Mutating a minibinder against a dienelactone hydrolase domain

A tryptophan marks one end of a helical stretch on our target, a dienelactone hydrolase domain-containing protein from the Elliptochloris clade. A 63-residue minibinder meets this stretch and nearby loops with its first two helices. Every structure and binding effect here is computed, not measured.

Target: MAEFKQCCDPGTEWDGTPKGMVSSIAGLSAYLSKPENPLPGTPAIFLIHDVFGWELKNVRLFADKMAQQGFLTVVPDLFHNQAMKPMDWSKLPVFLAKFPVDKCLPEAKAVVKALREEHGASAVGAQGFCWGGKYAALLLAAGPDGTDAGVISHGSLLSEQDIKAIERPVWFQFSDNDKQIPKDFRLQIEEMLKTKPGCGSKFYEGQEHGWTMRGDEKDSGVAAAAADAFKGALEFFRARLGAK

Starting binder: MNVENIIQEFIQTIQMVRDEHGIKITEEEAEEYIEELKDSEDLSEDEIEEIYEEGMKVLKSLQ

The predicted pose of the binder on its target:
């Protein structure tokens, strides 16, 4: 929690160099990472960025790791190159007002459509981080226009109605002491997921909001929890998108 | 997006900024938010007034 209170601090940059490419999808700028020798029908993962946007090194490295595991992975720019640099947390409400659901959800649906129709993906999943978690949830309620499965990592801006509306498999990754999803709401979500086929969650005690994307790799506990979260998301997507 | 969802998202953003970053959102910043909604959403004058009244009330109660 304290590590994410600094204005303009997007967290700790991970080691490595992004290996994918800058391209476009559905009219949006996008970071695209492909498995080696992708075949027609390669399943796709739509990574829905947090408030730091699609240029964050860590989300691109995350995409590369999913691509190495056999997924066509894309990070579209839902902020249209307007992400705050540096972050000014006091202006976050004004900034987010520029990106309402009525604007961003149709764009997210267009990304899913392009992955299916233009890239030939046999199945499409989404993983949303913080702000992006809202859209991962909304896409799981969008029927034919939505994703087949989703992972929501330390989601933000979620309502009870968003969770109730989920119609397809979801895997939630909850941080500890997260004011974005207070304990009572987390327990409510966990209970609601029990009645939804293919849905589940994991609670990461001691982990702060954002640990999966911006956690300090030098803290061995944080690094282990982030690695476990990646593995959990990967296993979920394997089960839901491609491996039968 | 309906008015209740807009107010809920505003509340959640204020709480996140305050709780995780130690920053109180000022009434001036909240008013800037309302002005941006007028430009970014297809909202009636009545809906904007409702968001303003409820948003400011909640802002005062949270801070």
């Amino acid at each position: 929690m304290a590590e994410f209170k600094q204005c303009c601090d997007p967290g700790t940059e991970w080691d490595g160099t992004p290996k994918g490419m800058v391209s476009s999808i559905a009219g949006l700028s996008a970071y695209l990472s492909k498995p080696e020798n992708p075949l027609p029908g390669t399943p796709a993962i739509f990574l829905i960025h947090d408030v730091f946007g699609w240029e964050l090194k860590n989300v691109r490295l995350f995409a590369d790791k999913m691509a190495q595991q056999g997924f066509l992975t894309v990070v579209p720019d839902l902020f249209h190159n307007q992400a705050m640099k540096p972050m000014d947390w006091s202006k976050l409400p004004v900034f987010l007002a520029k990106f309402p659901v009525d604007k961003c959800l149709p764009e997210a649906k267009a990304v899913v459509k392009a992955l299916r129709e233009e890239h030939g993906a046999s199945a499409v999943g989404a993983q949303g981080f913080c702000w992006g978690g809202k859209y991962a949830a909304l896409l799981l309620a969008a029927g034919p226009d939505g994703t087949d499965a989703g992972v929501i990592s330390h989601g933000s801006l979620l309502s009870e109605q968003d969770i109730k509306a989920i119609e397809r498999p979801v895997w939630f990754q909850f941080s500890d002491n997260d004011k974005q999803i207070p304990k009572d709401f987390r327990l409510q979500i966990e209970e609601m997921l029990k009645t939804k086929p293919g849905c589940g969650s994991k609670f990461y005690e001691g982990q702060e909001h954002g640990w999966t994307m911006r956690g300090d790799e030098k803290d061995s506990g944080v690094a282990a929890a982030a690695a476990d979260a990646f593995k959990g998301a990967l296993e979920f997507f394997r089960a839901r998108l491609g491996a039968k | 997006m309906n008015v209740e969802n807009i107010i809920q998202e505003f509340i959640q953003t204020i709480q996140m900024v305050r709780d995780e970053h130690g920053i109180k959102i000022t009434e001036e910043e909240a008013e800037e938010y309302i002005e941006e909604l007028k430009d970014s959403e297809d909202l009636s004058e009545d809906e904007i007034e409702e968001i303003y009244e409820e948003g400011m009330k909640v802002l005062k109660s949270l801070q």

Each design mutates the incumbent, the best binder so far, and is compared with it. Mutations carry forward only when their design takes over.

What happens if we combine E9S, V17I and E32F? In helix 1, E9 pairs with target K134 and touches L157, while V17 rests on target W89 and L92. In helix 2, E32 pairs with target K91.

Prediction: The design ranks worse, with no reliable pose. Losing both salt bridges may explain this, but the mutations cannot be separated.

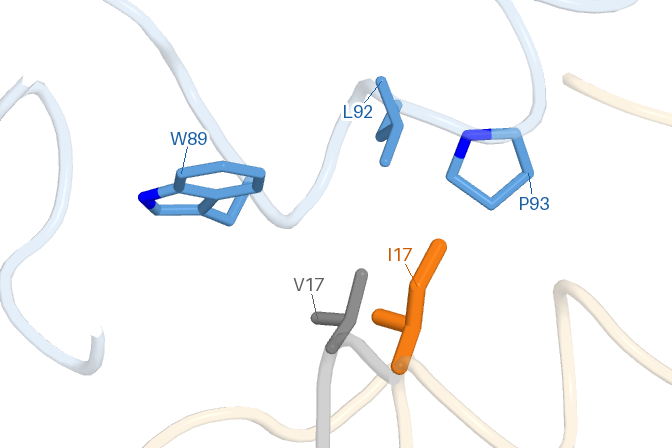
V17I overlaid near target W89, L92 and P93, with the old side chain gray, the new one orange and the target blue. Only one of the repeated predictions is pictured each time, with dashes for its possible hydrogen bonds; only those that persist from model to model count as bonds in the text.

How about E36P, L37Q and E41Q? In helix 2, E36 lies against target A97 and K98, and L37 grazes A97. The binder's loop residue E41 touches target P100, close to the like-charged D102.

Prediction: Predicted binding is reduced, and the placement is uncertain. Proline, lacking a backbone hydrogen-bond donor, may disturb helix 2.

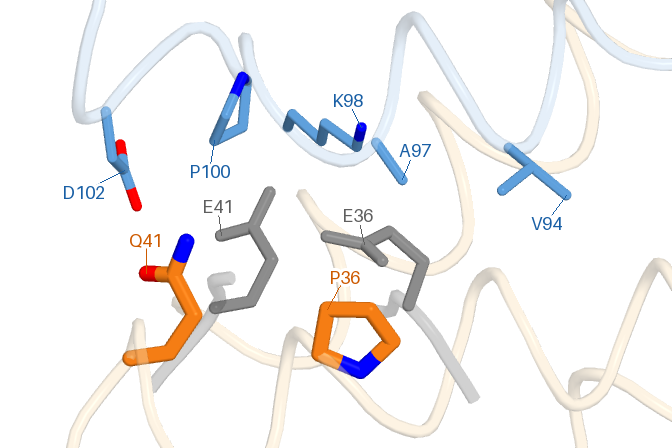
E36P and E41Q beside target V94, A97, K98, P100 and D102.

What does V17L do alone, lengthening the side chain that meets target W89 and L92?

Prediction: It underperforms badly in silico. No dependable pose emerges, so we can only suspect that leucine fits poorly among its present neighbors.

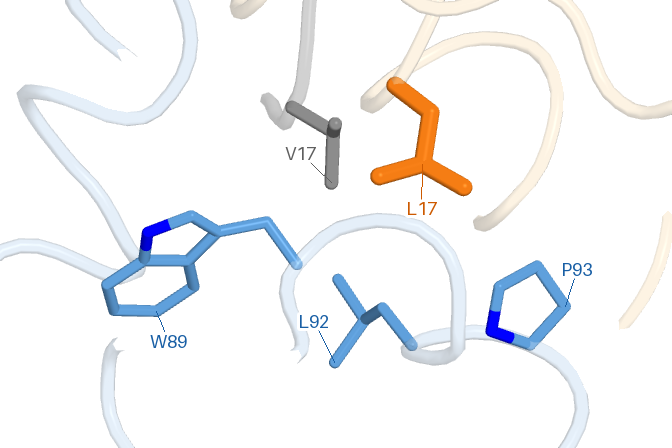
V17L with target W89, L92 and P93.

Suppose helix 1 takes F10Y, T13D and D19A? F10 touches target P93, T13 touches target L92 and P93, and D19 touches target K179.

Prediction: This is expected to be a much weaker binder, and its position is unresolved. Burying aspartate's charge against nonpolar residues is one plausible cost.

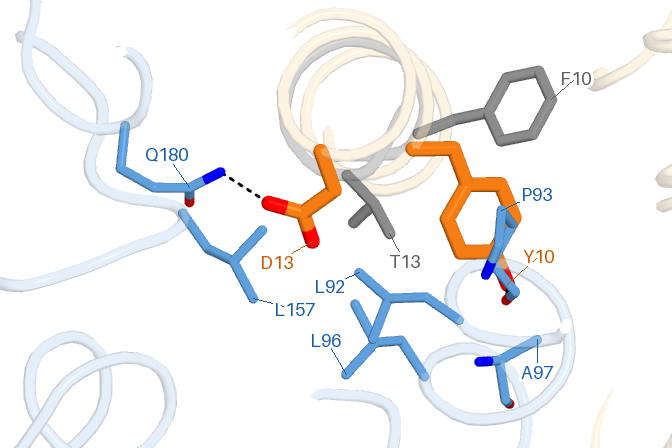
T13D and F10Y near target L92, P93, L96 and A97.

How does E36D fare, keeping the charge but shortening the side chain against target A97 and K98?

Prediction: It ranks far worse, without a trustworthy pose. Aspartate may lack the reach, and it also favors helices less than glutamate does.

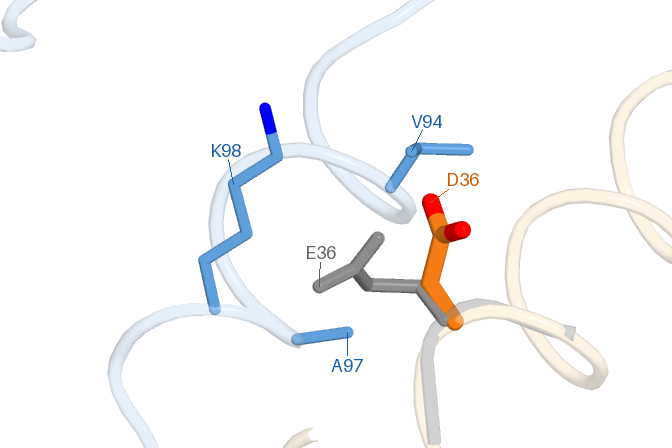
E36D overlaid beside target V94, A97 and K98.

And M16H, where methionine extends from helix 1 to target L92 and Q180?

Prediction: The mutation is predicted to be very harmful, leaving the binding mode unclear. A rigid, polar ring probably substitutes poorly for a flexible, unbranched chain.

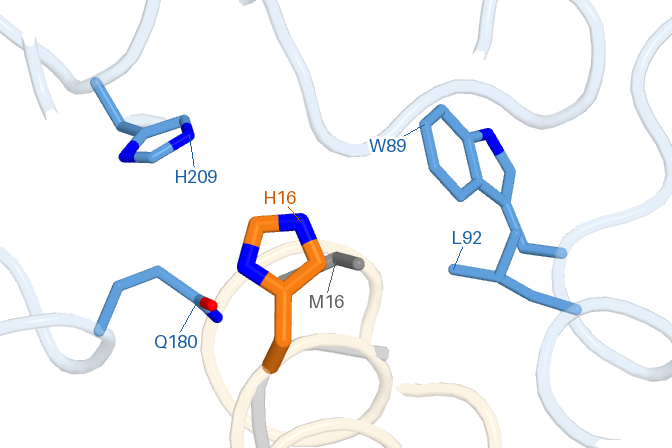
M16H overlaid among target W89, L92, Q180 and H209.

What if Y33F removes the hydroxyl from the helix 2 ring lying on target P93 and A97?

Prediction: Predicted binding is essentially unchanged, so the starting design remains the incumbent. F33 touches target A97 but no longer P93, and the hydroxyl seems dispensable.

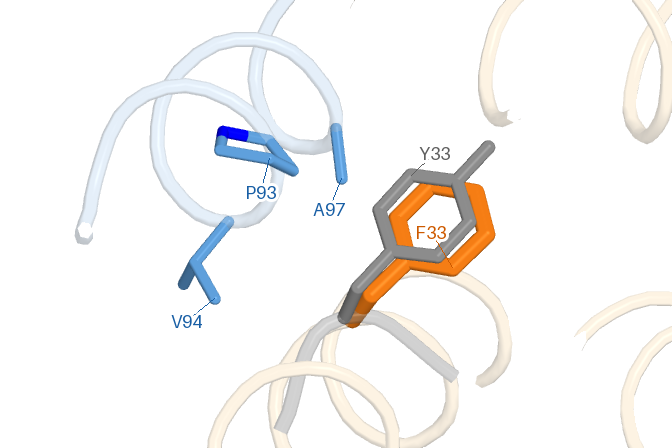
Y33F beside target P93, V94 and A97.

Where do E9Q, V17L and I25M lead? E9 pairs with target K134, V17 meets target W89 and L92, and the binder's loop residue I25 covers target S90 and P93.

Prediction: The combination underperforms in silico. With no settled pose, contacts cannot tell us which mutation is responsible.

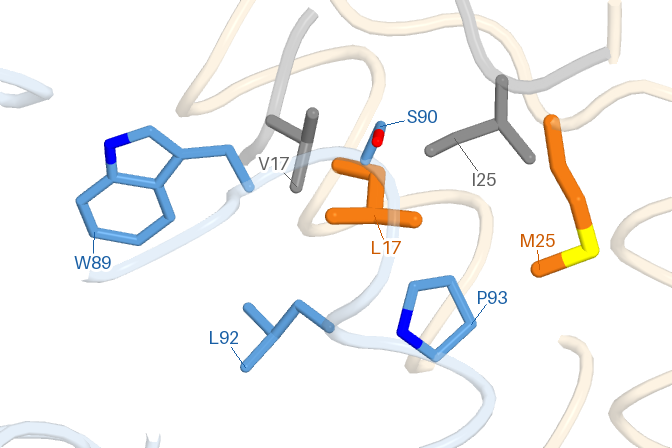
V17L and I25M near target W89, S90, L92 and P93.

What if Y33F, over target P93 and A97, comes with E29L and E49Q? E29, in helix 2, hydrogen-bonds to target S90, while E49, in helix 3, makes no consistent contact.

Prediction: The design ranks better and becomes the incumbent. L29 settles on target P93 and V94, F33 meets target A97, and Q49 remains unengaged. Binder V17 gains target P93, and binder E32 gains target V94. Meanwhile, binder I25 loses its contacts and binder S40 its hydrogen bond to the target A97 backbone. Since Y33F alone is neutral, leucine covering a nonpolar patch is a plausible reason, though its effect is not isolated.

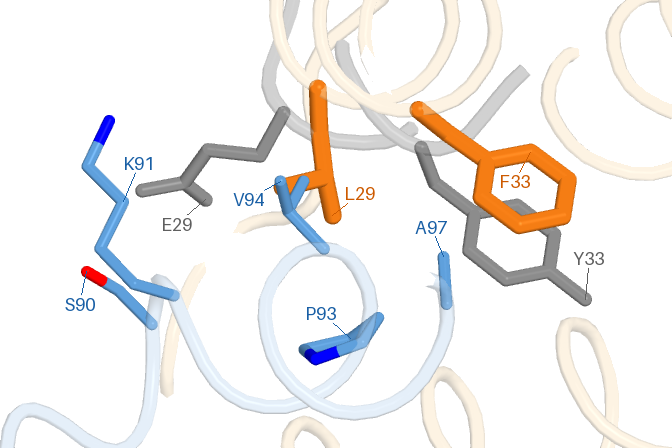
E29L and Y33F with target S90, K91, P93, V94 and A97.

What should we expect from Q12I, H21W and E36Y? In helix 1, Q12 touches target L157 and H21 touches target W89, while E36 now lies against target V94 and K98.

Prediction: Predicted binding is sharply reduced, and the pose is doubtful. The two bulky rings may crowd the interface.

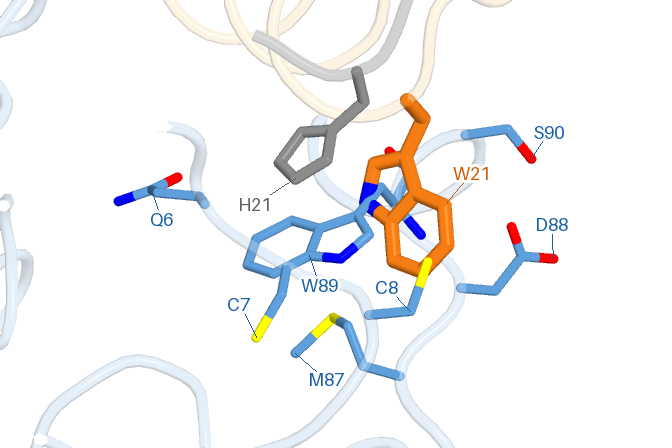
H21W overlaid near target Q6, C7, C8 and W89.

How does E41A fare, trimming a loop glutamate that has no consistent target contact in the incumbent?

Prediction: It is expected to be a much stronger binder, and it takes over. A41 rests on target P100, and binder L37 gains target A97. A small, uncharged side chain probably lets the loop approach without repelling target D102.

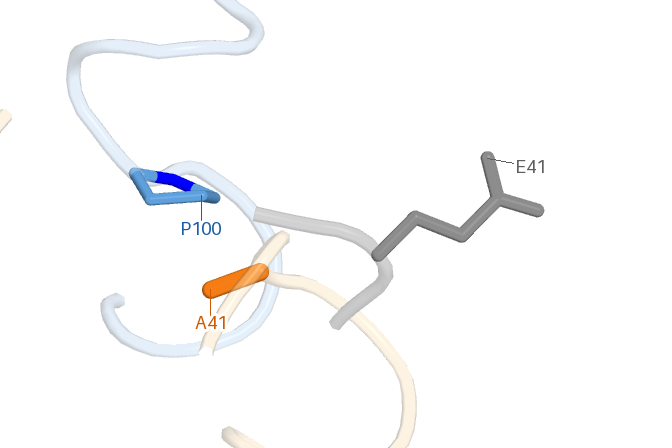
E41A beside target P100, with the old binder overlaid on the new pose.

What about F10H, I23T and L37Q? F10 lies on target P93, the loop residue I23 on target W89 and S90, and L37 on target A97.

Prediction: The design ranks far worse and cannot be placed reliably. Each mutation makes a nonpolar contact residue more polar, so any of them could contribute.

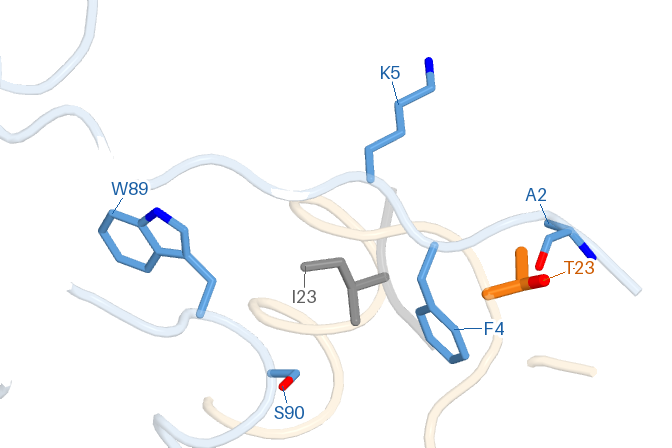
I23T overlaid near target F4, K5, W89 and S90.

Suppose we try M16L, I23M and I25M? In this incumbent, M16 touches target W89 and Q180, I23 touches target W89 and S90, and I25 again meets target S90 and P93.

Prediction: Together they are predicted to be very harmful, and no clear pose results. All three stay nonpolar, which suggests that shape matters too.

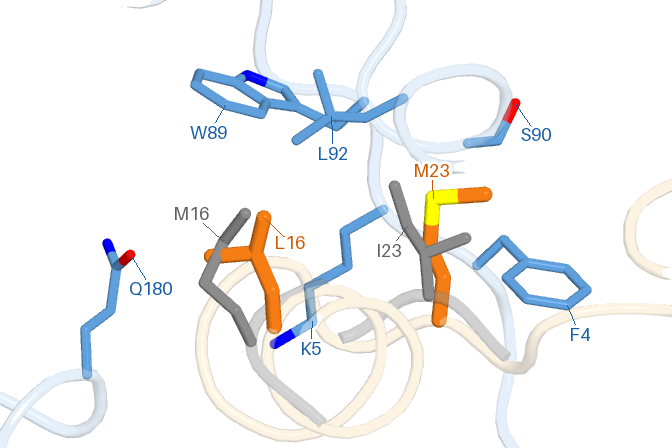
I23M and M16L overlaid among target W89, S90, L92 and Q180.

What does H21K do, replacing the ring against target W89 with a charged chain?

Prediction: It ranks worse. K21 still touches target W89, so the contacts do not explain the loss, though a compact ring may suit tryptophan better.

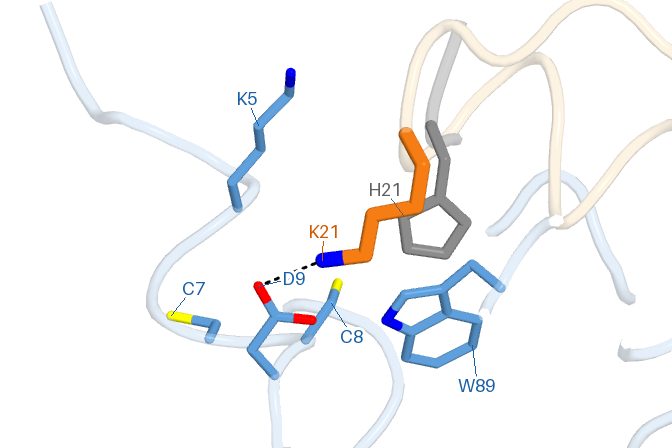
H21K near target K5, C7, C8 and W89.

And if helix 1 takes E9D, T13V and V17L? E9 pairs with target K134 and touches L157, T13 meets target L92 and P93, and V17 meets target W89 and L92.

Prediction: The design outperforms the incumbent in silico and replaces it. D9 keeps target L157 but loses the salt bridge, V13 keeps target L92 and P93, and L17 spans target W89 and P93. Binder Q12 shifts its hydrogen bond from the backbone of target L158 to that of L157, binder F33 gains target P93, and binder E32 loses target V94. V17L alone ranks far worse in the starting binder, so context appears to matter. Perhaps the nonpolar V13 helps accommodate it.

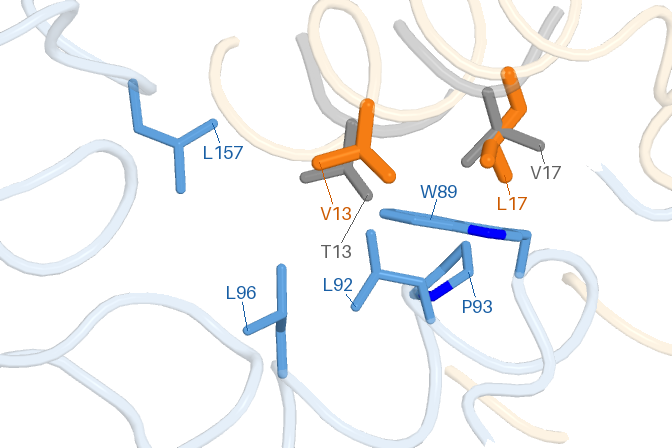
T13V and V17L with target W89, L92, P93, L96 and L157.

This last design is the best overall. It carries E9D, T13V, V17L, E29L, Y33F, E41A and E49Q, ranks far better than the start, and has a confidently modelled interface.

Final binder: MNVENIIQDFIQVIQMLRDEHGIKITEELAEEFIEELKDSADLSEDEIQEIYEEGMKVLKSLQ

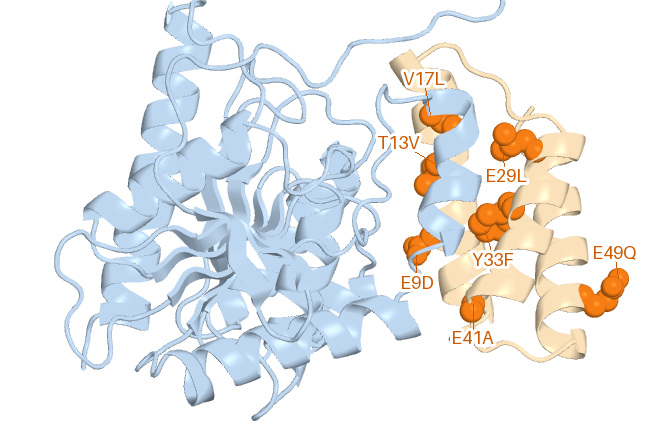
The final complex, with the target pale blue, the binder pale orange and the mutated side chains as orange spheres.

So what does this target want? The predictions favor nonpolar cover for its helical residues W89, L92, P93, V94 and A97, supplied by binder F10, V13, L17, I23, I25, L29, F33 and L37. Around that core, they favor a flexible methionine at 16 against target Q180, histidine at 21 against target W89, and a full-length glutamate at 36 beside target K98. The clearest single gain comes from a small, neutral residue at 41 next to target P100. They disfavor designs that put polar groups into the core, proline into helix 2, or bulkier rings at 21 and 36, and even swaps between nonpolar side chains appear to depend on their neighbors.